# Working through an antibody interface with a ThiN domain protein

The target is a thiamine-phosphate synthase ThiN domain-containing protein from a Candidatus Methanomethylophilaceae archaeon, and the binder is an antibody Fv.

Target sequence: MLRKNGKPKFGSAEQMSYVLLSVMKFDPKMRCNVNLEYSAELVELMEECGLSIEYMDRKNNRKLLTGELVTATIKEVGYVPDVLVDKDKNKNEKLVRILASDPYDMLDKLESFL

Starting heavy (VH) and light (VL) sequences: VH: QVQLQQSDAELVKPGASVKISCKASGYTFTAFRIHWAKQKPEQGLEWIGYINPRLGTAKYNEKFKGKATLTADKSSSTAYMQLNSLTSEDSAVYFCKRGRYLHWGQGTTLTVSS VL: DIQMTQSPASLSVSVGETVTITCRASENVRNRLAWYQQKQGKSPQLLVYAEDLTLDGVPSRFSGSGSGTQYSLKINSLQSEDFGSYYCQHSLQFPWTFGGGTRLEIK

The two are predicted to dock like this:
């Protein structure tokens, strides 16, 4: 696995995650990511706010790295969603990965349900 | 706490119409769509459609177009389902539900009997 | 429309046994699968959402699994309060559809 360890230009992400790098192959404007704990309540809120939600299938893709799984997910569904649900049982984590173009766009999305 | 209180059981004659209510409390009524489902004894649940109280727009399962009309009254925080041209096949318990998963009304039993 | 085929339709079991209920979708539902429990005369209550996530407060003996078109609900070490009806539901697209249900009866 290749990790990008370089320092960013100031005013941009310090280190782009493999998630964002994979998303940017499909939509270069999507440069911001926030993670929240996934719950039924949060899903209901995000859906009613009009956010699109898609699911990463880690259990049937155990050999894929996170960025590869993001790529596979976007290819399968045919678009870049607002939210990727990531249930990582190896880390006992259930996350929503909220995607946005920049921090202002992210605040807009978060304010709609937080 | 979120509550959906449905109107009382109805006994009606074939050919009549009925209007079932679903009064919401404990949250901002216009923030969530209200879904409706039908359950007959011995048969599973069927999704009828939803009303978006913010927009006043509805979406219907094709099976129930012409049978059901979904509306909402913002001033009373109440969603309504009207069922027309009733037959014995409409005898069922009808549920309202806020959003995708969590909050259901208690059900309204409709009996259509000659 | 996506059809959900649920089995078995009914089951008589003793307290302490392990039960598996299955649900097959006519198309890939991409983890948009929920399991509900319904007691006689009550509304359905969510147990599992997003295929395998258990709602807070649901006993750990309940678990969901599956992918694509094949999904299961497992109840380990059945308790007397677990009898009732169980339904799967997909929510991939409208119309949402439910499995035909499984009536779980205590022997």
């Amino acid at each position: 696995m290749l990790r990008k360890n370089g320092k960013p230009k100031f005013g941009s992400a310090e280190q782009m995650s493999y998630v964002l790098l994979s998303v940017m192959k499909f939509d270069p404007k999507m440069r911001c990511n926030v993670n929240l704990e996934y719950s039924a309540e949060l899903v209901e809120l995000m859906e009613e706010c009009g956010l699109s939600i898609e699911y990463m299938d880690r259990k049937n893709n155990r050999k894929l790295l996170t960025g590869e799984l993001v790529t596979a997910t976007i290819k399968e569904v045919g678009y870049v969603p607002d939210v990727l649900v990531d249930k990582d049982k190896n880390k006992n984590e259930k996350l929503v990965r909220i995607l946005a173009s920049d921090p202002y766009d992210m605040l807009d999305k978060l304010e709609s349900f937080l | 706490q979120v509550q959906l209180q449905q109107s009382d059981a109805e006994l009606v004659k074939p050919g009549a119409s009925v209007k079932i209510s679903c009064k919401a409390s404990g949250y901002t009524f216009t923030a969530f769509r209200i879904h409706w489902a039908k359950q007959k004894p011995e048969q599973g649940l069927e999704w009828i459609g939803y009303i978006n109280p913010r927009l006043g727009t509805a979406k219907y399962n094709e099976k129930f177009k012409g049978k059901a009309t979904l509306t909402a009254d913002k001033s009373s925080s109440t969603a309504y389902m009207q069922l027309n041209s009733l037959t014995s096949e409409d005898s069922a318990v009808y549920f309202c539900k806020r959003g995708r998963y969590l909050h259901w009304g208690q059900g309204t039993t409709l009996t259509v009997s000659s | 429309d996506i059809q959900m085929t649920q089995s078995p339709a009914s089951l008589s079991v003793s307290v302490g046994e392990t039960v598996t209920i299955t649900c097959r979708a006519s198309e890939n539902v991409r983890n948009r699968l929920a399991w509900y429990q319904q007691k006689q005369g009550k509304s359905p209550q969510l147990l599992v959402y997003a295929e395998d996530l258990t709602l807070d407060g649901v006993p750990s003996r309940f678990s969901g699994s599956g992918s694509g078109t094949q999904y299961s609900l497992k109840i380990n070490s059945l308790q007397s309060e677990d009898f009732g009806s169980y339904y799967c539901q997909h929510s991939l697209q409208f119309p949402w559809t439910f499995g035909g249900g499984t009536r779980l009866e205590i022997k």

All structures and binding outcomes here are predictions from modeled interfaces, not measurements. Numbering runs sequentially along each chain. Binder residues are marked heavy or light; the others are the target's.

The starting heavy chain lies against an acidic helix. Heavy Arg33, Arg98 and Arg100 form salt bridges with Glu48, Glu44 and Glu47 respectively, while heavy Phe32, Tyr101 and Leu102 pack alongside. The light chain covers Tyr38, Tyr55 and their surroundings, with light Glu51 and Asp52 facing lysines.

Each variant is compared with the parent sequence, the best design so far, and replaces it only if predicted to bind better.

## 1. Light N31Y

Problem: Is predicted binding preserved, improved or reduced following light N31Y?

Solution: Improved. In CDR-L1, light Asn31 makes no steady contact. Tyrosine packs against Tyr55 and Asp57 and hydrogen-bonds to Asp57, so its longer reach probably puts an idle position to use. Light Asp52 also gains a salt bridge with Lys59. This variant becomes the parent sequence.

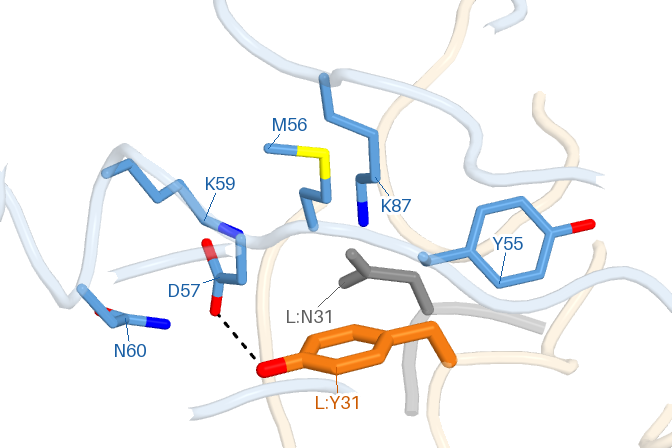
Light N31Y near Tyr55 and Asp57, with the old side chain gray, the new one orange and target residues blue. Each close-up shows one of several predicted models, with close polar atoms joined by dashes; a bond that most other predictions lack is treated as absent in the text.

## 2. Heavy L102H, light R32K and Y49I

Problem: What are heavy L102H, light R32K and light Y49I likely to do to binding?

Solution: Likely diminish it greatly. In the parent, heavy Leu102 packs on the acidic helix, light Arg32 pairs with Glu54, and light Tyr49 hydrogen-bonds to the Ala40 backbone, which isoleucine's side chain cannot do. The variant cannot be placed reliably, and no single mutation can be blamed.

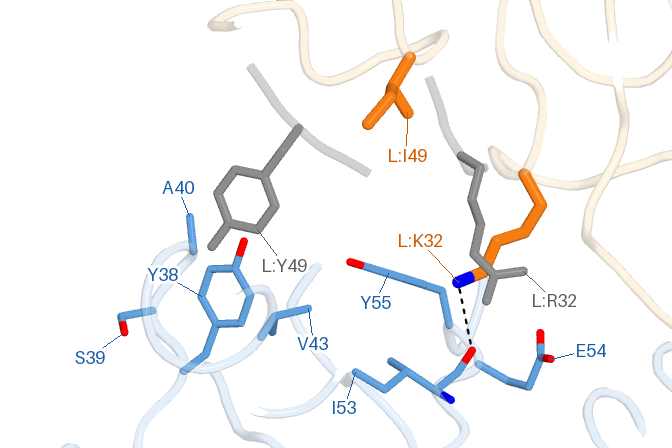
Light R32K and Y49I near Tyr38, Ala40, Ile53, Glu54 and Tyr55.

## 3. Heavy R100H, light R30F and L53V

Problem: Is the variant with heavy R100H, light R30F and light L53V expected to bind worse?

Solution: Yes, much worse. Heavy Arg100 and light Arg30 form salt bridges with Glu47 and Glu54 respectively, while light Leu53 rests on Tyr38 and Lys87. The replacements give up charge and alter shape together. With no dependable model of the complex, the cause stays open.

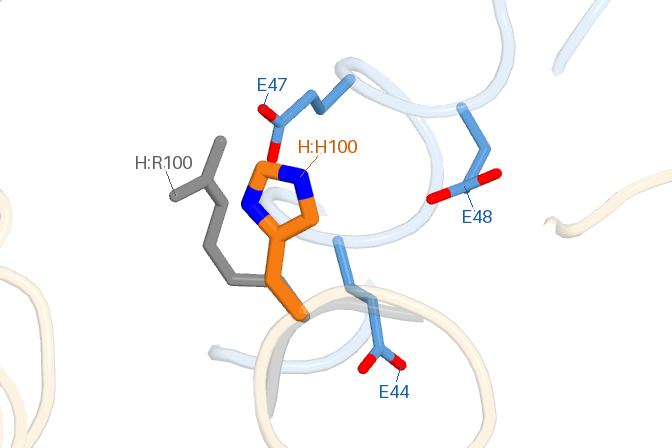
Heavy R100H, overlaid on the parent's pose, near Glu44, Glu47 and Glu48.

## 4. Heavy A31N

Problem: After heavy A31N, is the antibody predicted to bind more or less avidly?

Solution: Less avidly, it seems. Either residue at this CDR-H1 position only grazes Glu48. However, heavy Phe32 loses its packing on Glu44, and heavy Arg98 loses a salt bridge that the parent makes with Glu41. The larger side chain may be unsettling nearby residues.

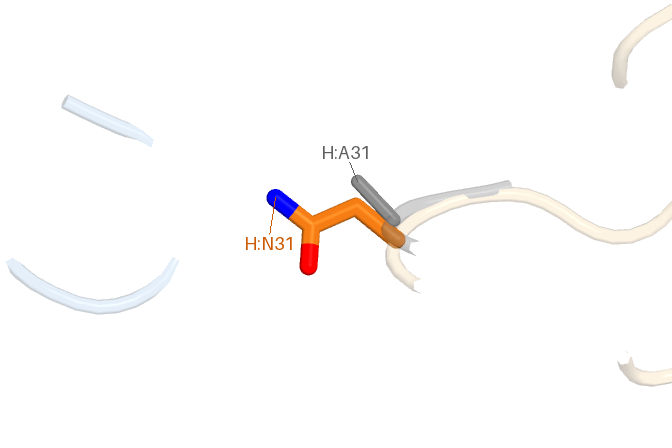
Heavy A31N, with no target residue close enough to draw.

## 5. Heavy L102F, light Y49F and E51P

Problem: True or false: heavy L102F, light Y49F and light E51P strengthen predicted binding.

Solution: False; it gets far weaker. The mutations add bulk against Ala40, Glu41 and Glu44, remove the light Tyr49 hydroxyl, and take away light Glu51's charge beside Lys59 and Lys87. Proline also constrains CDR-L2. Any of these could contribute, and the variant's placement is uncertain.

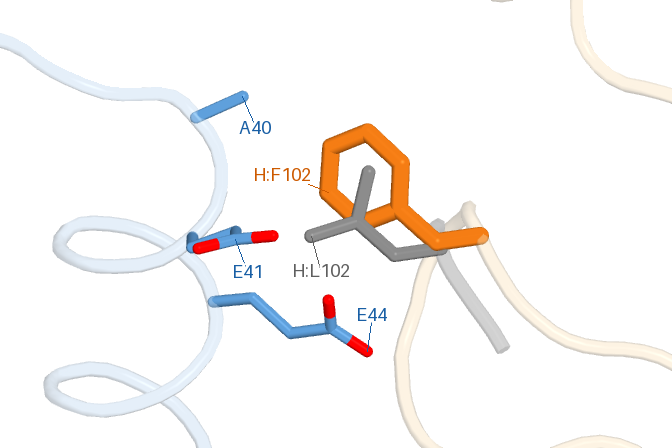
Heavy L102F near Ala40, Glu41 and Glu44.

## 6. Heavy F32L

Problem: Does heavy F32L preserve, improve or reduce modeled binding?

Solution: It reduces it. Heavy Phe32, in CDR-H1, lies across Glu44, Leu45 and Glu48. Leucine keeps Leu45 and Glu48 but misses Glu44. Both side chains are hydrophobic, which suggests that the breadth of the ring matters.

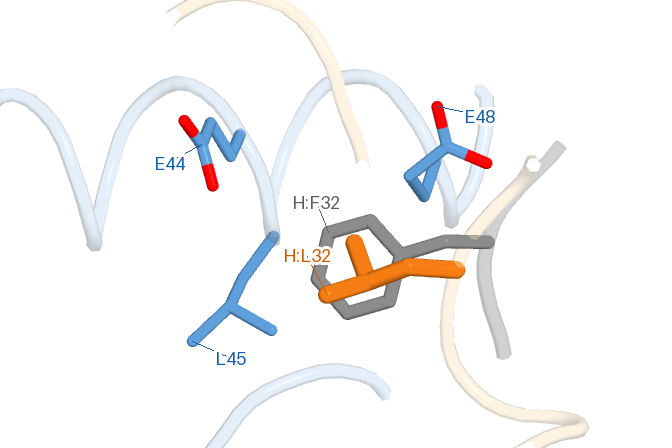
Heavy F32L near Glu44, Leu45 and Glu48.

## 7. Heavy A31V and G99Q, light Y49A

Problem: What is the likely effect on binding of heavy A31V, heavy G99Q and light Y49A?

Solution: A steep decline. Heavy Ala31 and Gly99 just brush the acidic helix, and enlarging them might crowd it. Alanine also removes the light Tyr49 ring from Tyr38 and Ala40. No convincing bound arrangement emerges to separate these possibilities.

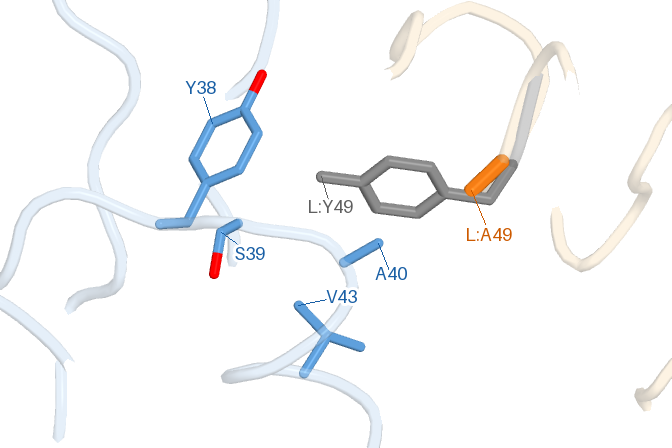
Light Y49A, overlaid on the parent's pose, near Tyr38, Ser39 and Ala40.

## 8. Heavy Y101S and L102G, light Y31V

Problem: Is a variant carrying heavy Y101S, heavy L102G and light Y31V predicted to bind worse?

Solution: Yes, worse. In CDR-H3, heavy Ser101 keeps the backbone hydrogen bond to Glu44 and adds a side-chain bond, but heavy Gly102 loses leucine's hold on the helix. Light Val31 scarcely reaches Tyr55 and Asp57.

Elsewhere, heavy Arg98 releases Glu41, light Tyr49 shifts its hydrogen bond from Ala40 to Tyr38, and light Arg30 gains packing on Glu76 and Val77. The losses apparently outweigh the gains, though each mutation's share is unknown.

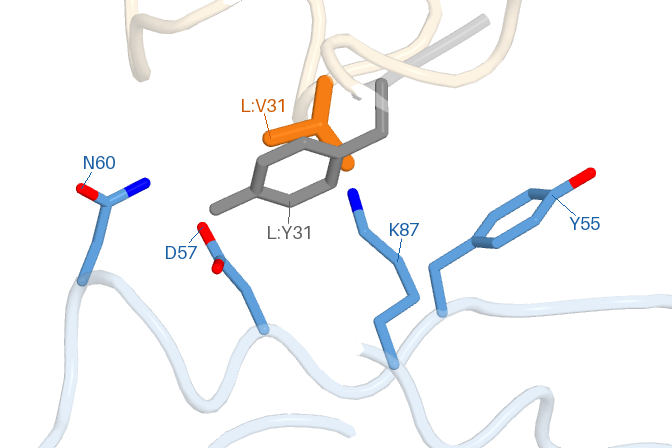
Light Y31V near Tyr55, Asp57, Asn60 and Lys87.

## 9. Heavy R98A

Problem: After heavy R98A, is the antibody expected to bind more or less avidly?

Solution: Far less avidly. From CDR-H3, heavy Arg98 forms salt bridges with Glu41 and Glu44, whereas alanine makes only glancing contact with Glu44. This isolated change suggests that a long, positive side chain here anchors the antibody to the helix.

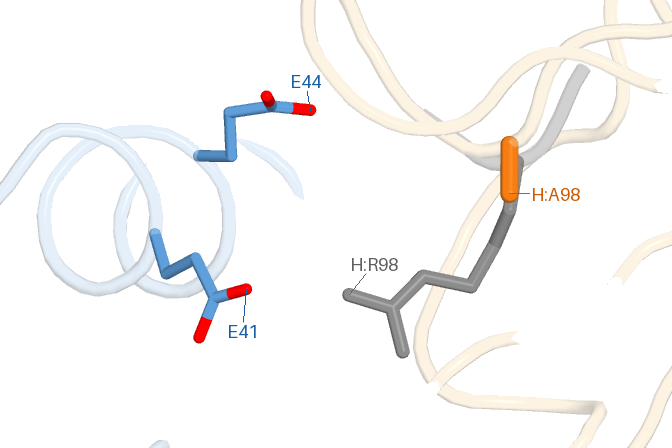
Heavy R98A near Glu41 and Glu44.

## 10. Heavy F32N, light N28T and E51S

Problem: True or false: heavy F32N, light N28T and light E51S improve modeled binding.

Solution: False; it weakens sharply, leaving no trustworthy pose. Light Asn28 hardly meets Glu76, but heavy Phe32 covers part of the helix and light Glu51 pairs with lysines. Losing the ring and the charge is a plausible cause, although neither is isolated here.

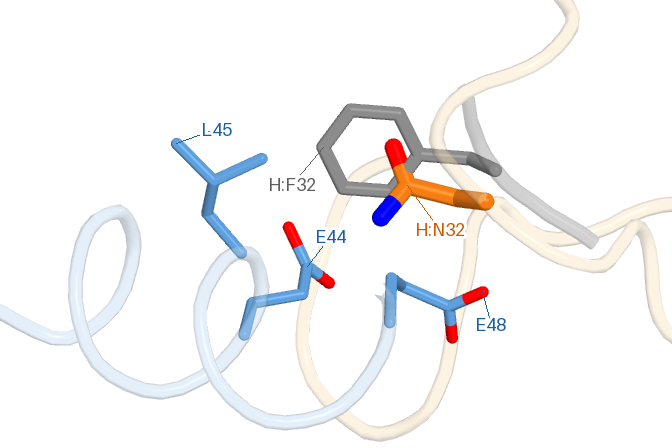
Heavy F32N, overlaid on the parent's pose, near Glu44, Leu45 and Glu48.

## 11. Light A50L

Problem: Following light A50L, is computed binding preserved, improved or reduced?

Solution: Reduced. Light Ala50, in CDR-L2, packs on Tyr55 and hydrogen-bonds to Lys87 through its backbone. Leucine still meets Tyr55, but the backbone bond disappears, as does light Arg32's packing on Tyr55. The extra bulk probably disturbs a close fit.

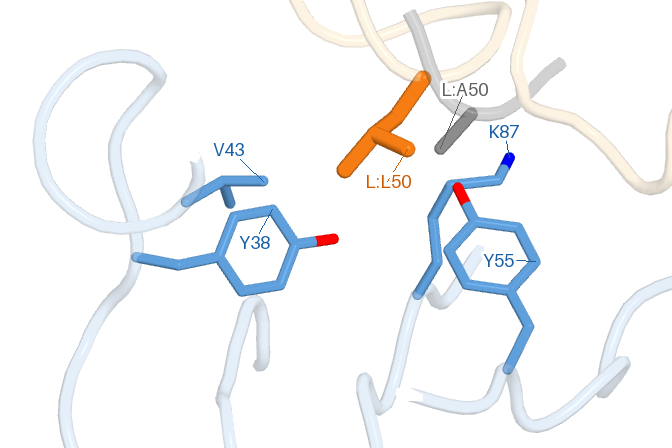
Light A50L near Tyr38, Val43, Tyr55 and Lys87.

## 12. Heavy Y101L, light D52F and L53V

Problem: What are heavy Y101L, light D52F and light L53V likely to do to binding?

Solution: Likely diminish it severely. Light Asp52 pairs with Lys59 and Lys87, and phenylalanine cannot form salt bridges. Heavy Tyr101, whose backbone binds Glu44, and light Leu53, against Tyr38 and Lys87, change too. The complex is too uncertain to apportion the loss.

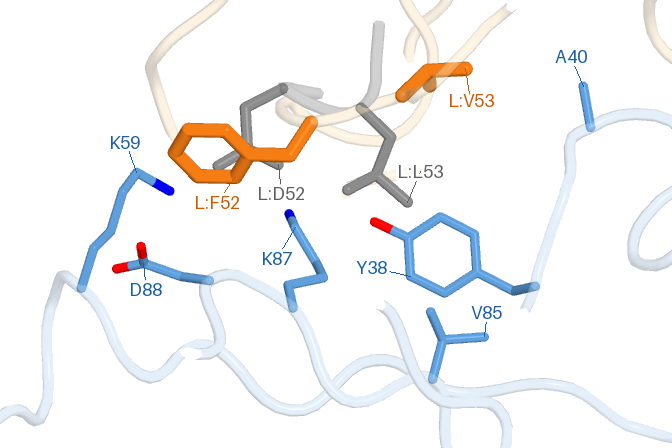
Light D52F and L53V, overlaid on the parent's pose, near Tyr38, Lys59 and Lys87.

## 13. Heavy R100T, light R30G and Y31Q

Problem: Is the variant with heavy R100T, light R30G and light Y31Q expected to bind worse?

Solution: No, better. Heavy Thr100 keeps the backbone bond to Glu44 and replaces arginine's salt bridge to Glu47 with a hydrogen bond. Light Gly30 gives up the salt bridge to Glu54. Light Gln31 retains packing on Tyr55 and exchanges the Asp57 contact for hydrogen bonds to Lys87 and the Met56 backbone.

Nearby, light Arg32 switches its salt bridge from Glu54 to Glu47, light Ala50 packs on Tyr38 instead of Tyr55, and light Glu51 loses its salt bridge to Lys87. Glutamine's amide can both donate and accept hydrogen bonds, which may suit this site, but the credit belongs to the combination. This variant becomes the parent sequence.

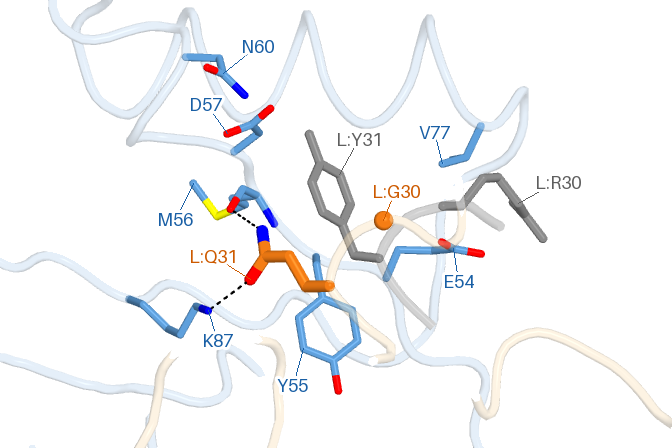
Light Y31Q and R30G near Glu54, Tyr55, Met56, Asp57 and Lys87.

## 14. Heavy R33A

Problem: With heavy R33A, does the antibody bind more or less avidly in the model?

Solution: Less avidly, it appears. Alanine keeps this CDR-H1 position's backbone hydrogen bond to Glu48 but loses arginine's packing and salt bridge there. The side chain seems to supply something the backbone cannot.

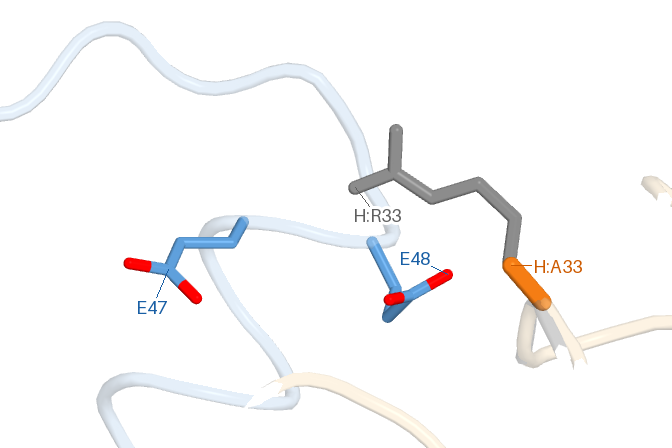
Heavy R33A near Glu47 and Glu48.

## 15. Heavy F32L

Problem: True or false: in the current parent sequence, heavy F32L strengthens predicted binding.

Solution: False; it gets weaker. Leucine again touches Leu45 and Glu48 while losing phenylalanine's packing on Glu44. The same result in a different parent supports a preference for the broad ring.

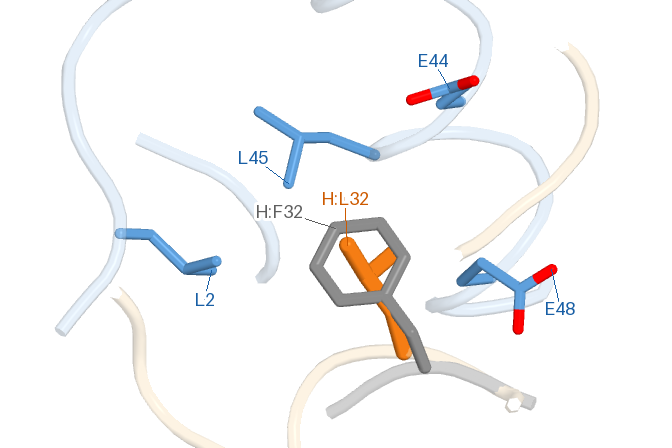
Heavy F32L near Leu2, Glu44, Leu45 and Glu48.

## 16. Light L53V

Problem: Is expected binding preserved, improved or reduced following light L53V?

Solution: Preserved, approximately. Like leucine, valine at this CDR-L2 position packs on Tyr38, Lys87 and Lys94, so a smaller hydrophobic residue seems sufficient. The losses in variants 3 and 12 may therefore owe more to their other mutations. The parent keeps leucine.

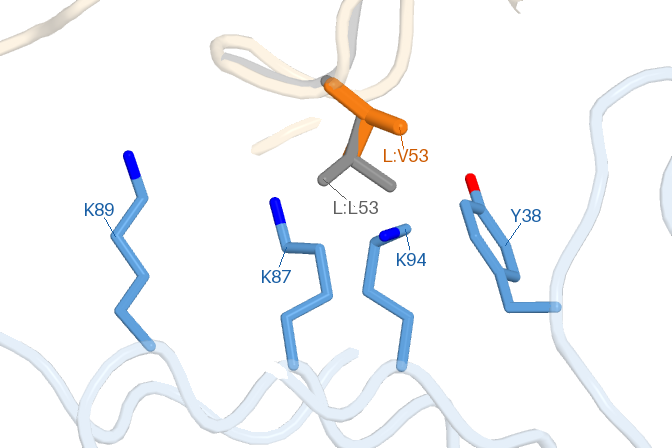
Light L53V near Tyr38, Lys87, Lys89 and Lys94.

## 17. Heavy Y101E, light Y49G and L53A

Problem: How are heavy Y101E, light Y49G and light L53A likely to affect binding?

Solution: They likely weaken it drastically. Glutamate puts negative charge where heavy Tyr101 packs on Glu44, inviting repulsion. Both light mutations remove side-chain bulk from around Tyr38. Without a credible pose, these explanations remain conjecture.

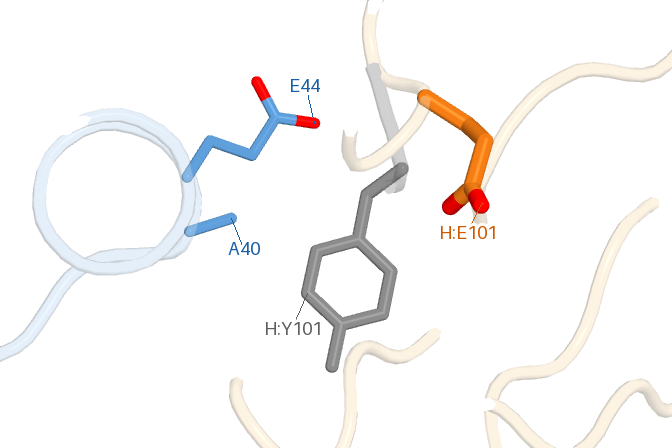
Heavy Y101E, overlaid on the parent's pose, near Ala40 and Glu44.

## 18. Heavy Y101M

Problem: Is the heavy Y101M variant predicted to bind worse?

Solution: Yes, far worse, and it cannot be positioned with confidence. Heavy Tyr101 packs on Glu44 and binds it through the backbone. Flexible methionine may support CDR-H3 poorly, yet variant 8 keeps that bond with serine. The contacts do not explain so large a loss.

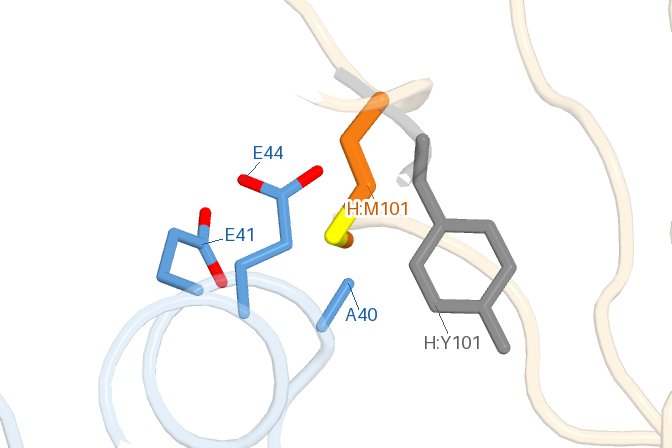
Heavy Y101M, overlaid on the parent's pose, near Ala40, Glu41 and Glu44.

## The resulting design

Variant 13 is the best overall, with a confidently modeled interface and far better predicted binding than the start. Its net changes are heavy R100T, light R30G and light N31Q.

Final sequences: VH: QVQLQQSDAELVKPGASVKISCKASGYTFTAFRIHWAKQKPEQGLEWIGYINPRLGTAKYNEKFKGKATLTADKSSSTAYMQLNSLTSEDSAVYFCKRGTYLHWGQGTTLTVSS VL: DIQMTQSPASLSVSVGETVTITCRASENVGQRLAWYQQKQGKSPQLLVYAEDLTLDGVPSRFSGSGSGTQYSLKINSLQSEDFGSYYCQHSLQFPWTFGGGTRLEIK

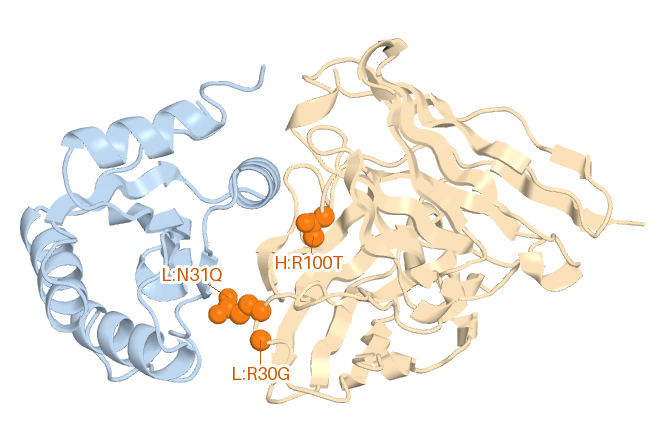
The whole final complex, with the target pale blue, the binder pale orange and side chains that differ from the start as orange spheres.

## What this target wants

Along the acidic helix, the predictions favor arginine at heavy 98 and 33, facing Glu44 and Glu48, with the rings of heavy Phe32 and Tyr101 beside them. Heavy Leu102 adds packing, though it is never tested alone. Not every arginine is needed: heavy Thr100 and light Gly30 work in combination with light Gln31.

Near Tyr55, the predictions favor a residue at light 31 long enough to pack and hydrogen-bond, such as tyrosine or, in that combination, glutamine. Light 50 does better with alanine than leucine, while light 53 accepts leucine or valine. Light Arg32, Tyr49, Glu51 and Asp52 also carry the modeled interface and are sensible to keep, although they are changed only alongside other mutations.

The predictions argue against stripping the charge from heavy 98 or 33, replacing the rings at heavy 32 or 101, and adding bulk at heavy 31 or light 50.